Client: My target is CowN, the nitrogen-fixation sustaining protein of Paramagnetospirillum magneticum: MTATTQADRYISFSGIDCDGNAKIVLERVVALVALPEYANCFWDRFLIRLAEADKVGARKADELCLACSNTYYIEELFEAAGDEMGLAALRRLEDECC

My starting antibody Fv is: VH: EVQLVQSGAEVKKPGSSVKVSCKASGGSLYYFYFSWVRQAPGQGLEWMGAIFQFLDKANYAQKFQGRVTITADESTSTAYMELSSLRSEDTAVYYCARGLYWGRPPDYWGQGTLVTVSS VL: NFMLTQPHSVSESPGKTVTISCTRSSGSDIGGFIQWYQQRPGSAPTTVIYEYDKRASGVPDRFSGSIDSSSNSASLTISGLKTEDEADYYCQSADFETLTEVFGGGTKLTVL

Computed backbone of the complex, before any changes:
């Protein structure tokens, strides 16, 4: 893995796609926290922080950082919702990218 | 400072289509919920539909299903609403609005676009 | 799929208090994601209350909101009425099953 950029290094590591892993987790987070039973001040601020990452060229890296920095809270959310696919995606993200 | 700037007023004939644009200057489109709300003269607010590009979702009020298409172009930070098979009762001011998600208030509204449908 | 019903008009004298109701049709409970908008002629609506009882930035504390689960309704209350409060008022909520929004029919407030 020696002659590649940071993005290329992630992609070339045994097929690991950290940007894709983060996107799957974040899509499931956003879909859940819009629902009244999971909405709160923390998740509303999370949505604002996600939207603040909207810069060309940095979008995917900022998404990855946000997901990896909040894995504890995301896990609690997925457990409360019974989101087994979300939990599996989160485990993959943690193990391979965070 | 975020502003939502909509395209100018239009006069259309019955049976035609109109496409109204809403450009988000100074702000993002991709992570936000963009909705379209219209108001006929002397009438109340009527939600037409919305797009949330991050989730790849567009949803429409039942009344407009089949006639309305809402799209967005993140490269220009512009949302669009197209209404087809226009009738005189489609004469209204059309507003775009930006927010976080369903059930939350918008943080910005466009200035409104008057669409007049007449023979 | 549901409707939000508001009175067509209400009126009251300056300095008095008015309450505008917003009743959700039968089915699911009205819930806490109720917004109230103020609209003056020729302008886009502005938020005055969100999440049933929270005031938007810059809104005077004489505006307040509440929910009554027994009647499945929300209320906007304006105390100490001023002539500048004369406007149309809309309640709004989401249909979380279809991910759509619903506005009430609107209430014209006249301050006499």
């Amino acid at each position: 893995m020696t002659a590649t950029t940071q993005a290329d290094r992630y992609i070339s590591f045994s097929g690991i796609d950290c940007d894709g892993n983060a996107k799957i987790v974040l899509e499931r987070v956003v879909a859940l926290v819009a629902l009244p039973e999971y909405a709160n001040c923390f998740w509303d601020r999370f949505l604002i922080r996600l939207a603040e990452a909207d810069k060309v060229g940095a979008r995917k890296a900022d998404e990855l950082c946000l997901a990896c920095s909040n894995t504890y809270y995301i896990e609690e959310l997925f457990e409360a919702a019974g989101d087994e696919m979300g939990l599996a995606a989160l485990r993959r993200l943690e193990d391979e990218c965070c | 400072e975020v502003q939502l700037v909509q395209s100018g007023a239009e006069v259309k004939k019955p049976g035609s289509s109109v496409k109204v644009s809403c450009k988000a200057s100074g702000g993002s489109l991709y992570y936000f919920y963009f909705s379209w709300v219209r108001q006929a003269p002397g009438q109340g607010l009527e939600w037409m539909g919305a797009i949330f590009q991050f989730l790849d979702k567009a949803n429409y009020a039942q009344k407009f299903q089949g006639r309305v298409t809402i799209t967005a172009d993140e490269s220009t930070s512009t949302a669009y609403m197209e209404l087809s098979s226009l009738r005189s009762e489609d004469t209204a001011v059309y507003y775009c609005a930006r927010g976080l998600y369903w059930g939350r208030p918008p943080d910005y509204w466009g200035q409104g676009t008057l669409v007049t449908v007449s023979s | 799929n549901f409707m939000l019903t508001q009175p067509h008009s209400v009126s009251e004298s300056p300095g008095k208090t008015v309450t505008i109701s917003c009743t959700r049709s039968s089915g699911s409970d009205i819930g806490g994601f109720i917004q109230w908008y103020q609209q003056r002629p020729g302008s886009a609506p502005t938020t005055v209350i969100y999440e049933y009882d929270k005031r938007a930035s810059g809104v005077p504390d004489r505006f307040s909101g509440s929910i009554d689960s027994s009647s499945n309704s929300a209320s906007l209350t304006i105390s100490g009425l001023k002539t500048e409060d004369e406007a149309d008022y809309y309640c709004q909520s989401a249909d979380f099953e279809t991910l759509t929004e619903v506005f009430g029919g609107g209430t014209k407030l006249t301050v006499l």

How does it sit?

Consultant: The structures, and whether binding rises, falls or holds, are computed rather than measured. Numbering is sequential along each chain; antibody residues carry heavy or light, and unlabelled ones are CowN's.

The site is mostly helical. In CDR-H1, heavy Y31 lies against L50, A51, D54 and R59 and hydrogen-bonds to E63. In CDR-H2, heavy F54 covers K23, L26, E27, V30 and L50. CDR-H3 reaches A34, D44 and I48, while light F33 and light F96 meet the loop residue P36.

Client: Is heavy F54L/heavy R104W/light F96M harmful or helpful to the complex?

Consultant: Very harmful, by prediction. No reliable pose emerges, so the new contacts are unknown. Losing the broad ring of heavy F54 and the salt bridge from heavy R104 to D44 could both matter. The start remains our reference, the best design so far.

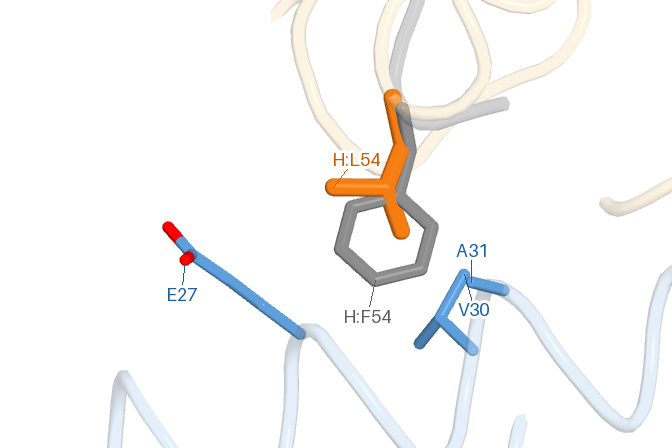
Heavy F54L near E27, V30 and A31, with the old binder laid onto the new pose; the old side chain is gray, the new orange and target residues blue. Dashes in these pictures mark polar contacts in a single prediction; the text follows the consensus of the predictions, so the two can differ.

Client: Would dropping heavy R104N/light F33M/light F96Y mean missing a better binder?

Consultant: No, drop it; predicted binding falls sharply, and the pose is again uncertain. Neutral asparagine cannot form the salt bridge to D44, and both rings beside P36 are altered, so the cause cannot be isolated.

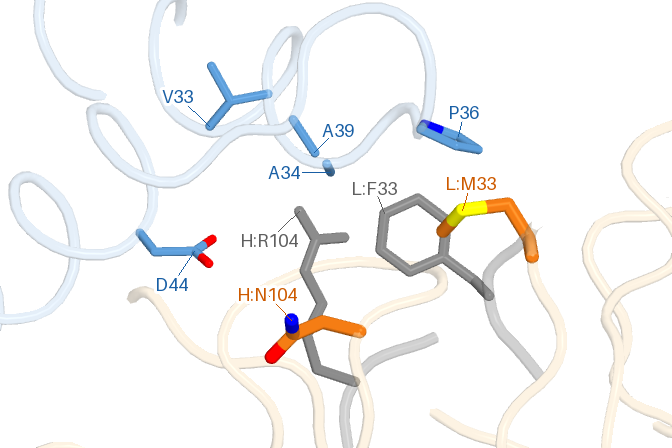
Heavy R104N/light F33M with V33, A34, P36, A39 and D44.

Client: How would you classify binding after heavy L100V/heavy W102F/light F96W?

Consultant: Decreased, in the model. In CDR-H3, the shorter heavy V100 meets L47 instead of I48, and heavy F102 only grazes A34, as tryptophan does. Light W96 in CDR-L3 keeps P36 and adds A34, but that wider coverage doesn't rescue the set.

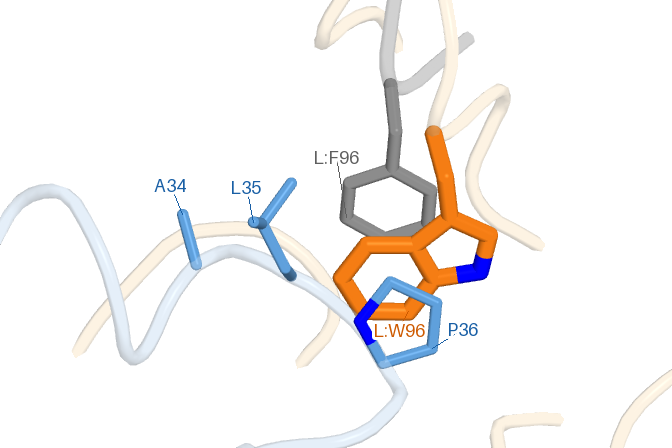
Light F96W with A34, L35 and P36.

Client: Is heavy S28L/heavy Y31K/light E51H a better binder than the reference?

Consultant: No, it is predicted to be poorer. Heavy L28 loses serine's hydrogen bond to D54, while light H51 removes a like-charge pairing with D44. Heavy K31 gains salt bridges to D54 and E63 but sits near the positive R59. That repulsion and the missing ring may outweigh the new bridges.

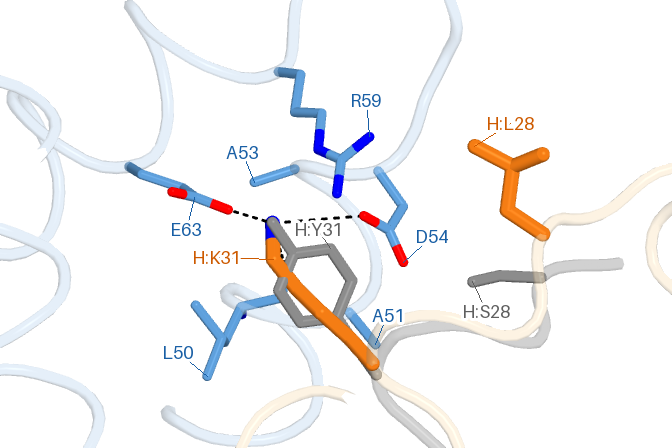
Heavy Y31K/heavy S28L with L50, A51, A53, D54, R59 and E63.

Client: Does heavy Y30E/heavy Y31A/heavy L55D help or harm?

Consultant: It harms predicted binding greatly, leaving no dependable pose. In the reference, heavy Y30 hydrogen-bonds to K23 and heavy L55 rests on E27 and V30. Removing both tyrosines sacrifices much surface, and aspartate probably suits neither acidic E27 nor nonpolar V30.

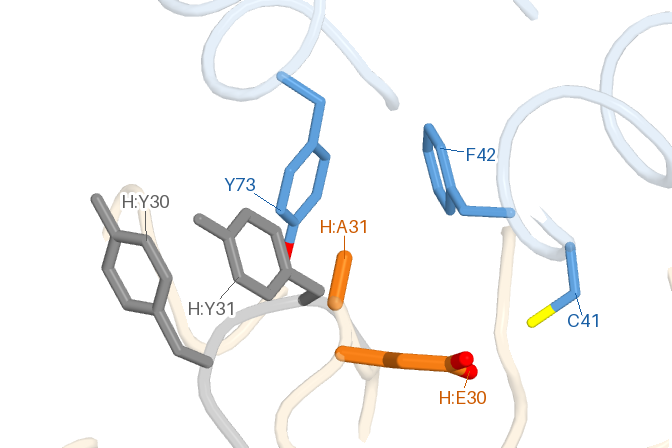
Heavy Y31A/heavy Y30E with C41, F42 and Y73, the old binder laid onto the new pose.

Client: I'm tempted to drop heavy S28G/heavy F32Y/light G32R. Would I miss a better binder?

Consultant: Yes, keep it; it is predicted to bind better and becomes the reference. Light R32 in CDR-L1 hydrogen-bonds to the backbone of P36 and A39, where glycine makes no lasting contact. Heavy Y32 still meets A51, and heavy G28 gives up the D54 hydrogen bond. Arginine suits a loop's exposed carbonyls, though the credit belongs to the set.

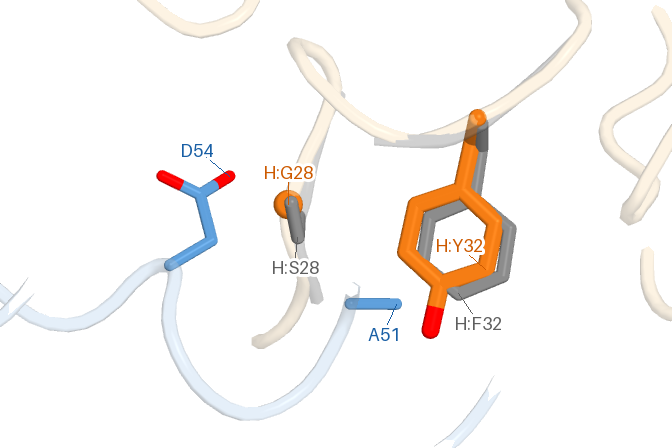
Heavy S28G/heavy F32Y with A51 and D54.

Client: Is binding increased, decreased or unchanged by heavy L55Y?

Consultant: Greatly decreased, by prediction. Leucine fits against E27 and V30, whereas tyrosine moves to A31, and heavy Y101 slips from A34 to A39. This trial isolates one replacement, suggesting that a long aromatic fits this spot poorly.

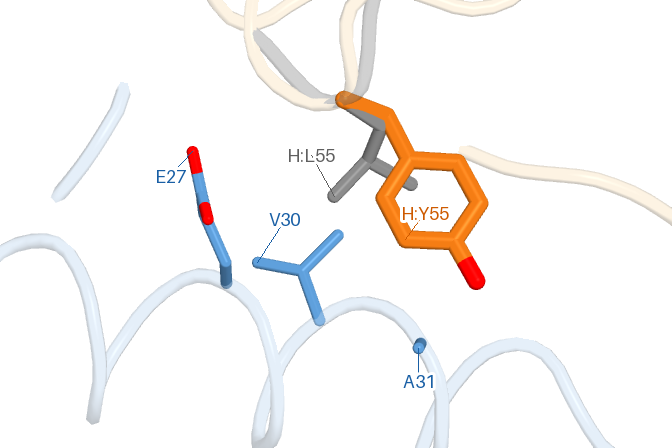
Heavy L55Y with E27, V30 and A31.

Client: Does heavy Y101G outperform the reference?

Consultant: Yes, it is the better predicted binder and becomes the reference. Tyrosine's contact with A34 largely disappears, but heavy F52 now reaches A34, heavy W102 bonds to it backbone to backbone, and heavy R104 meets P36. Less bulk seemingly lets the neighbours settle closer, although heavy F54 loses L50 and light R32 loses its hydrogen bonds to the loop.

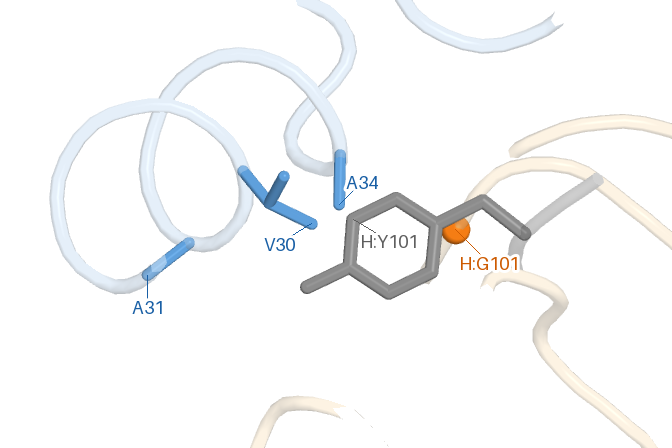
Heavy Y101G with V30, A31 and A34.

Client: Is heavy F52W/heavy G101A/light I34L harmful or helpful?

Consultant: Slightly helpful in the model, so this is the new reference. Heavy W52 keeps V30 and A34, heavy A101 adds a methyl group against A34, and light position 34 stays off the target. Heavy F54 regains L50, and heavy R104 hydrogen-bonds to A34's backbone as heavy W102's bond goes. Alanine may fill space without tyrosine's crowding.

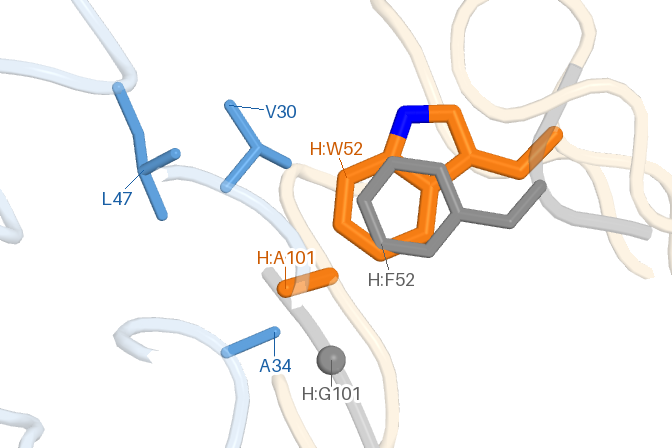
Heavy F52W/heavy G101A with V30, A34 and L47.

Client: Would I lose a better binder by discarding heavy L100M/light R32A/light F33Y?

Consultant: No, expected binding is about the same, and the reference stays. The flexible heavy M100 adds L47 to its I48 contact. Light A32 loses the A39 hydrogen bond and D44 salt bridge that arginine makes in this reference, and light Y33 keeps P36 but not A39. Gains and losses may cancel.

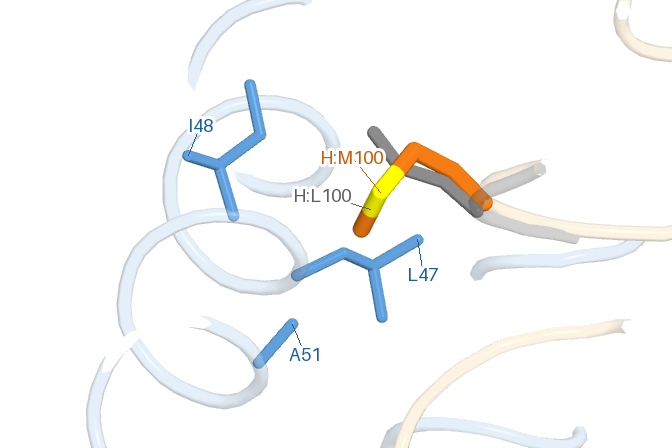
Heavy L100M with L47, I48 and A51.

Client: Classify the effect of heavy W52F/light R32Y/light T98V.

Consultant: Essentially unchanged, by prediction, so it isn't carried forward. The smaller heavy F52 holds V30 but loses A34, light Y32 gives up arginine's bonds, and light position 98 has no lasting contact either way. The contacts don't explain why these losses cost so little.

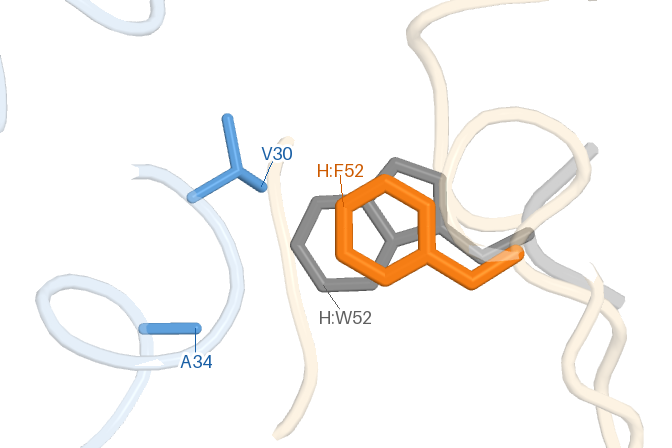
Heavy W52F with V30 and A34.

Client: Is the light I30L version better than the reference?

Consultant: No, their computed binding is on par, and the reference stands. Neither isomer holds a contact with CowN from this CDR-L1 position. Hydrogen bonds appear elsewhere, including heavy Y30 to R59, without evident benefit.

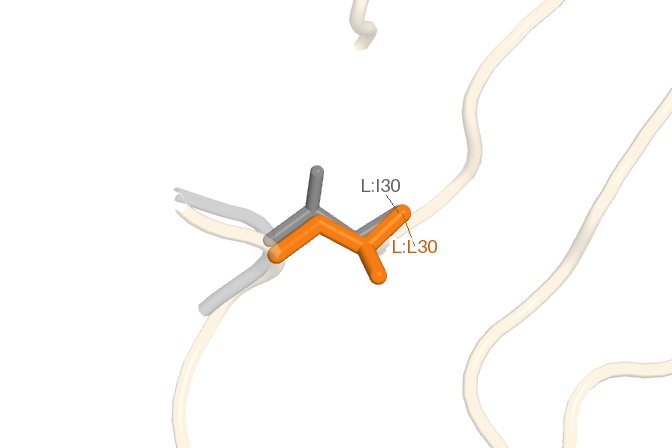
Light I30L, with no target residue close enough to draw.

Client: Does heavy W52L/heavy W102P/light R32Y help or harm the complex?

Consultant: It is predicted to harm it. Heavy L52 only brushes V30, and heavy P102 only brushes A34, where the tryptophans make firm contact. Light Y32 again loses arginine's bonds, but that is tolerated in an earlier trial. Suspicion therefore falls on the lost rings, or on proline constraining CDR-H3.

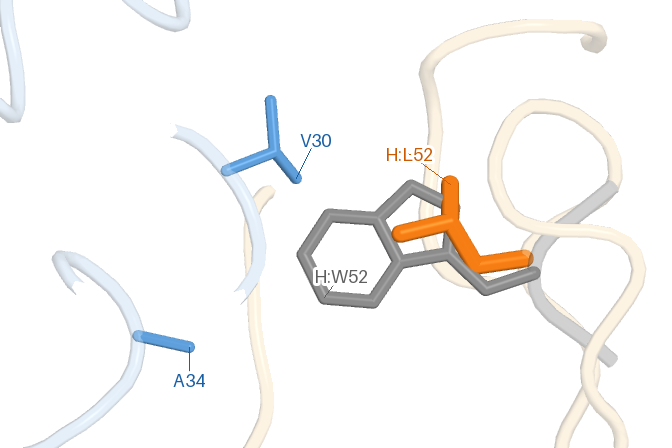
Heavy W52L with V30 and A34.

Client: If I drop heavy Y31W/heavy W52R/heavy F54M, am I missing a better binder?

Consultant: No, drop it; modelled binding declines steeply and the pose shifts. Heavy W31 spreads onto K23, L26, E27 and V30, the patch of heavy F54, while heavy M54 moves toward A31. Charged heavy R52 scarcely reaches nonpolar V30 and A34, and heavy L55 loses E27 and V30. The larger ring apparently cannot make up for a disrupted CDR-H2.

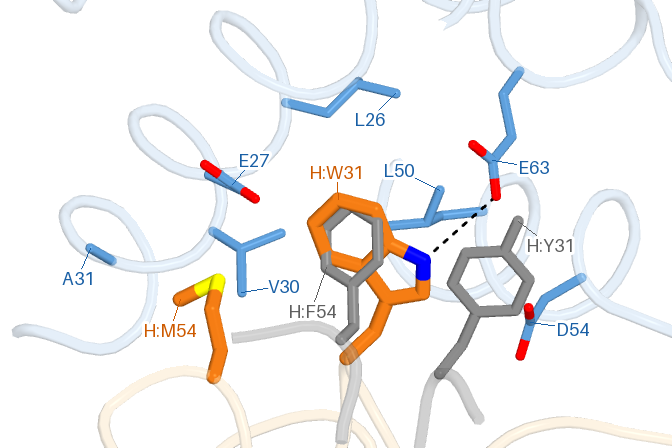
Heavy Y31W/heavy F54M with L26, E27, V30, A31, L50, D54 and E63.

Client: Does heavy Y30R/heavy W102I/light F96L increase binding, decrease it or leave it unchanged?

Consultant: It decreases predicted binding greatly. Heavy R30 forms a salt bridge to E27, where tyrosine only skims the target, but the pose shifts: heavy F54 loses K23 and L50, and heavy L55 loses E27. Heavy I102 largely releases A34, while light L96 keeps P36. The new bridge may come at the expense of close fit.

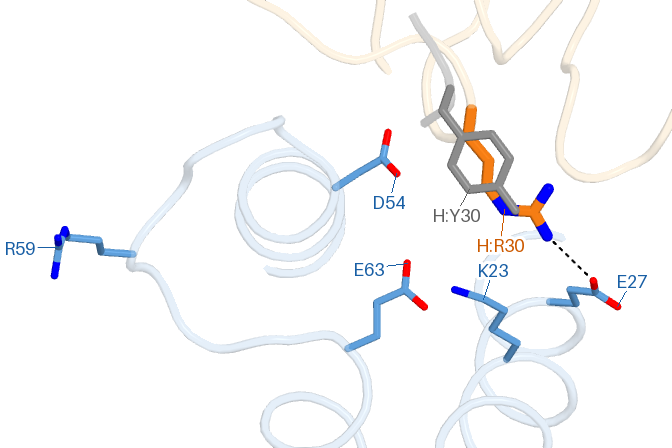
Heavy Y30R with K23, E27, D54, R59 and E63.

Client: Which design is best overall?

Consultant: The one carrying heavy S28G/F32Y/F52W/Y101A and light G32R/I34L. It has a confident modelled interface and is predicted to bind far better than the start: VH: EVQLVQSGAEVKKPGSSVKVSCKASGGGLYYYYFSWVRQAPGQGLEWMGAIWQFLDKANYAQKFQGRVTITADESTSTAYMELSSLRSEDTAVYYCARGLAWGRPPDYWGQGTLVTVSS VL: NFMLTQPHSVSESPGKTVTISCTRSSGSDIGRFLQWYQQRPGSAPTTVIYEYDKRASGVPDRFSGSIDSSSNSASLTISGLKTEDEADYYCQSADFETLTEVFGGGTKLTVL

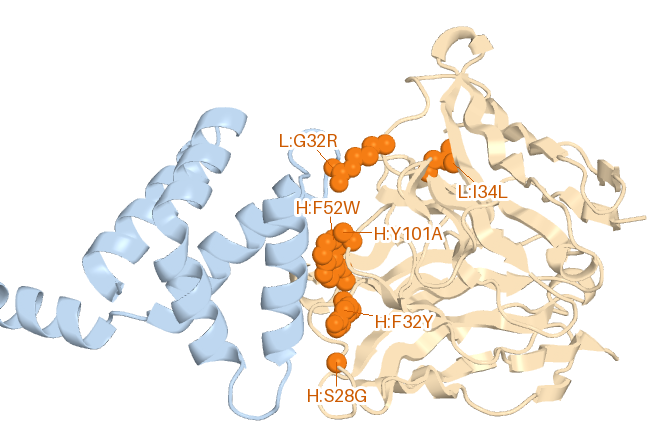
The whole final complex, with CowN pale blue, the binder pale orange and side chains that differ from the start as orange spheres.

Client: What does CowN want from a binder?

Consultant: The predictions favor aromatic and nonpolar coverage of its helices: tyrosine at heavy 31 for L50, A51 and E63, phenylalanine at heavy 54 across K23 to V30, an aromatic at heavy 52 for V30, and leucine at heavy 55. Near A34 they favor a small residue at heavy 101 beside heavy W102. Heavy R104 supplies a positive charge for D44, heavy L100 covers I48, and rings at light 33 and 96 meet P36. Light R32 adds polar bonds but appears replaceable.

They argue against tyrosine at heavy 55 or 101, stripping the central rings, and trading close fit for salt bridges. Only the preferences at heavy 55 and 101 rest on single replacements; the others are inferred from combined ones.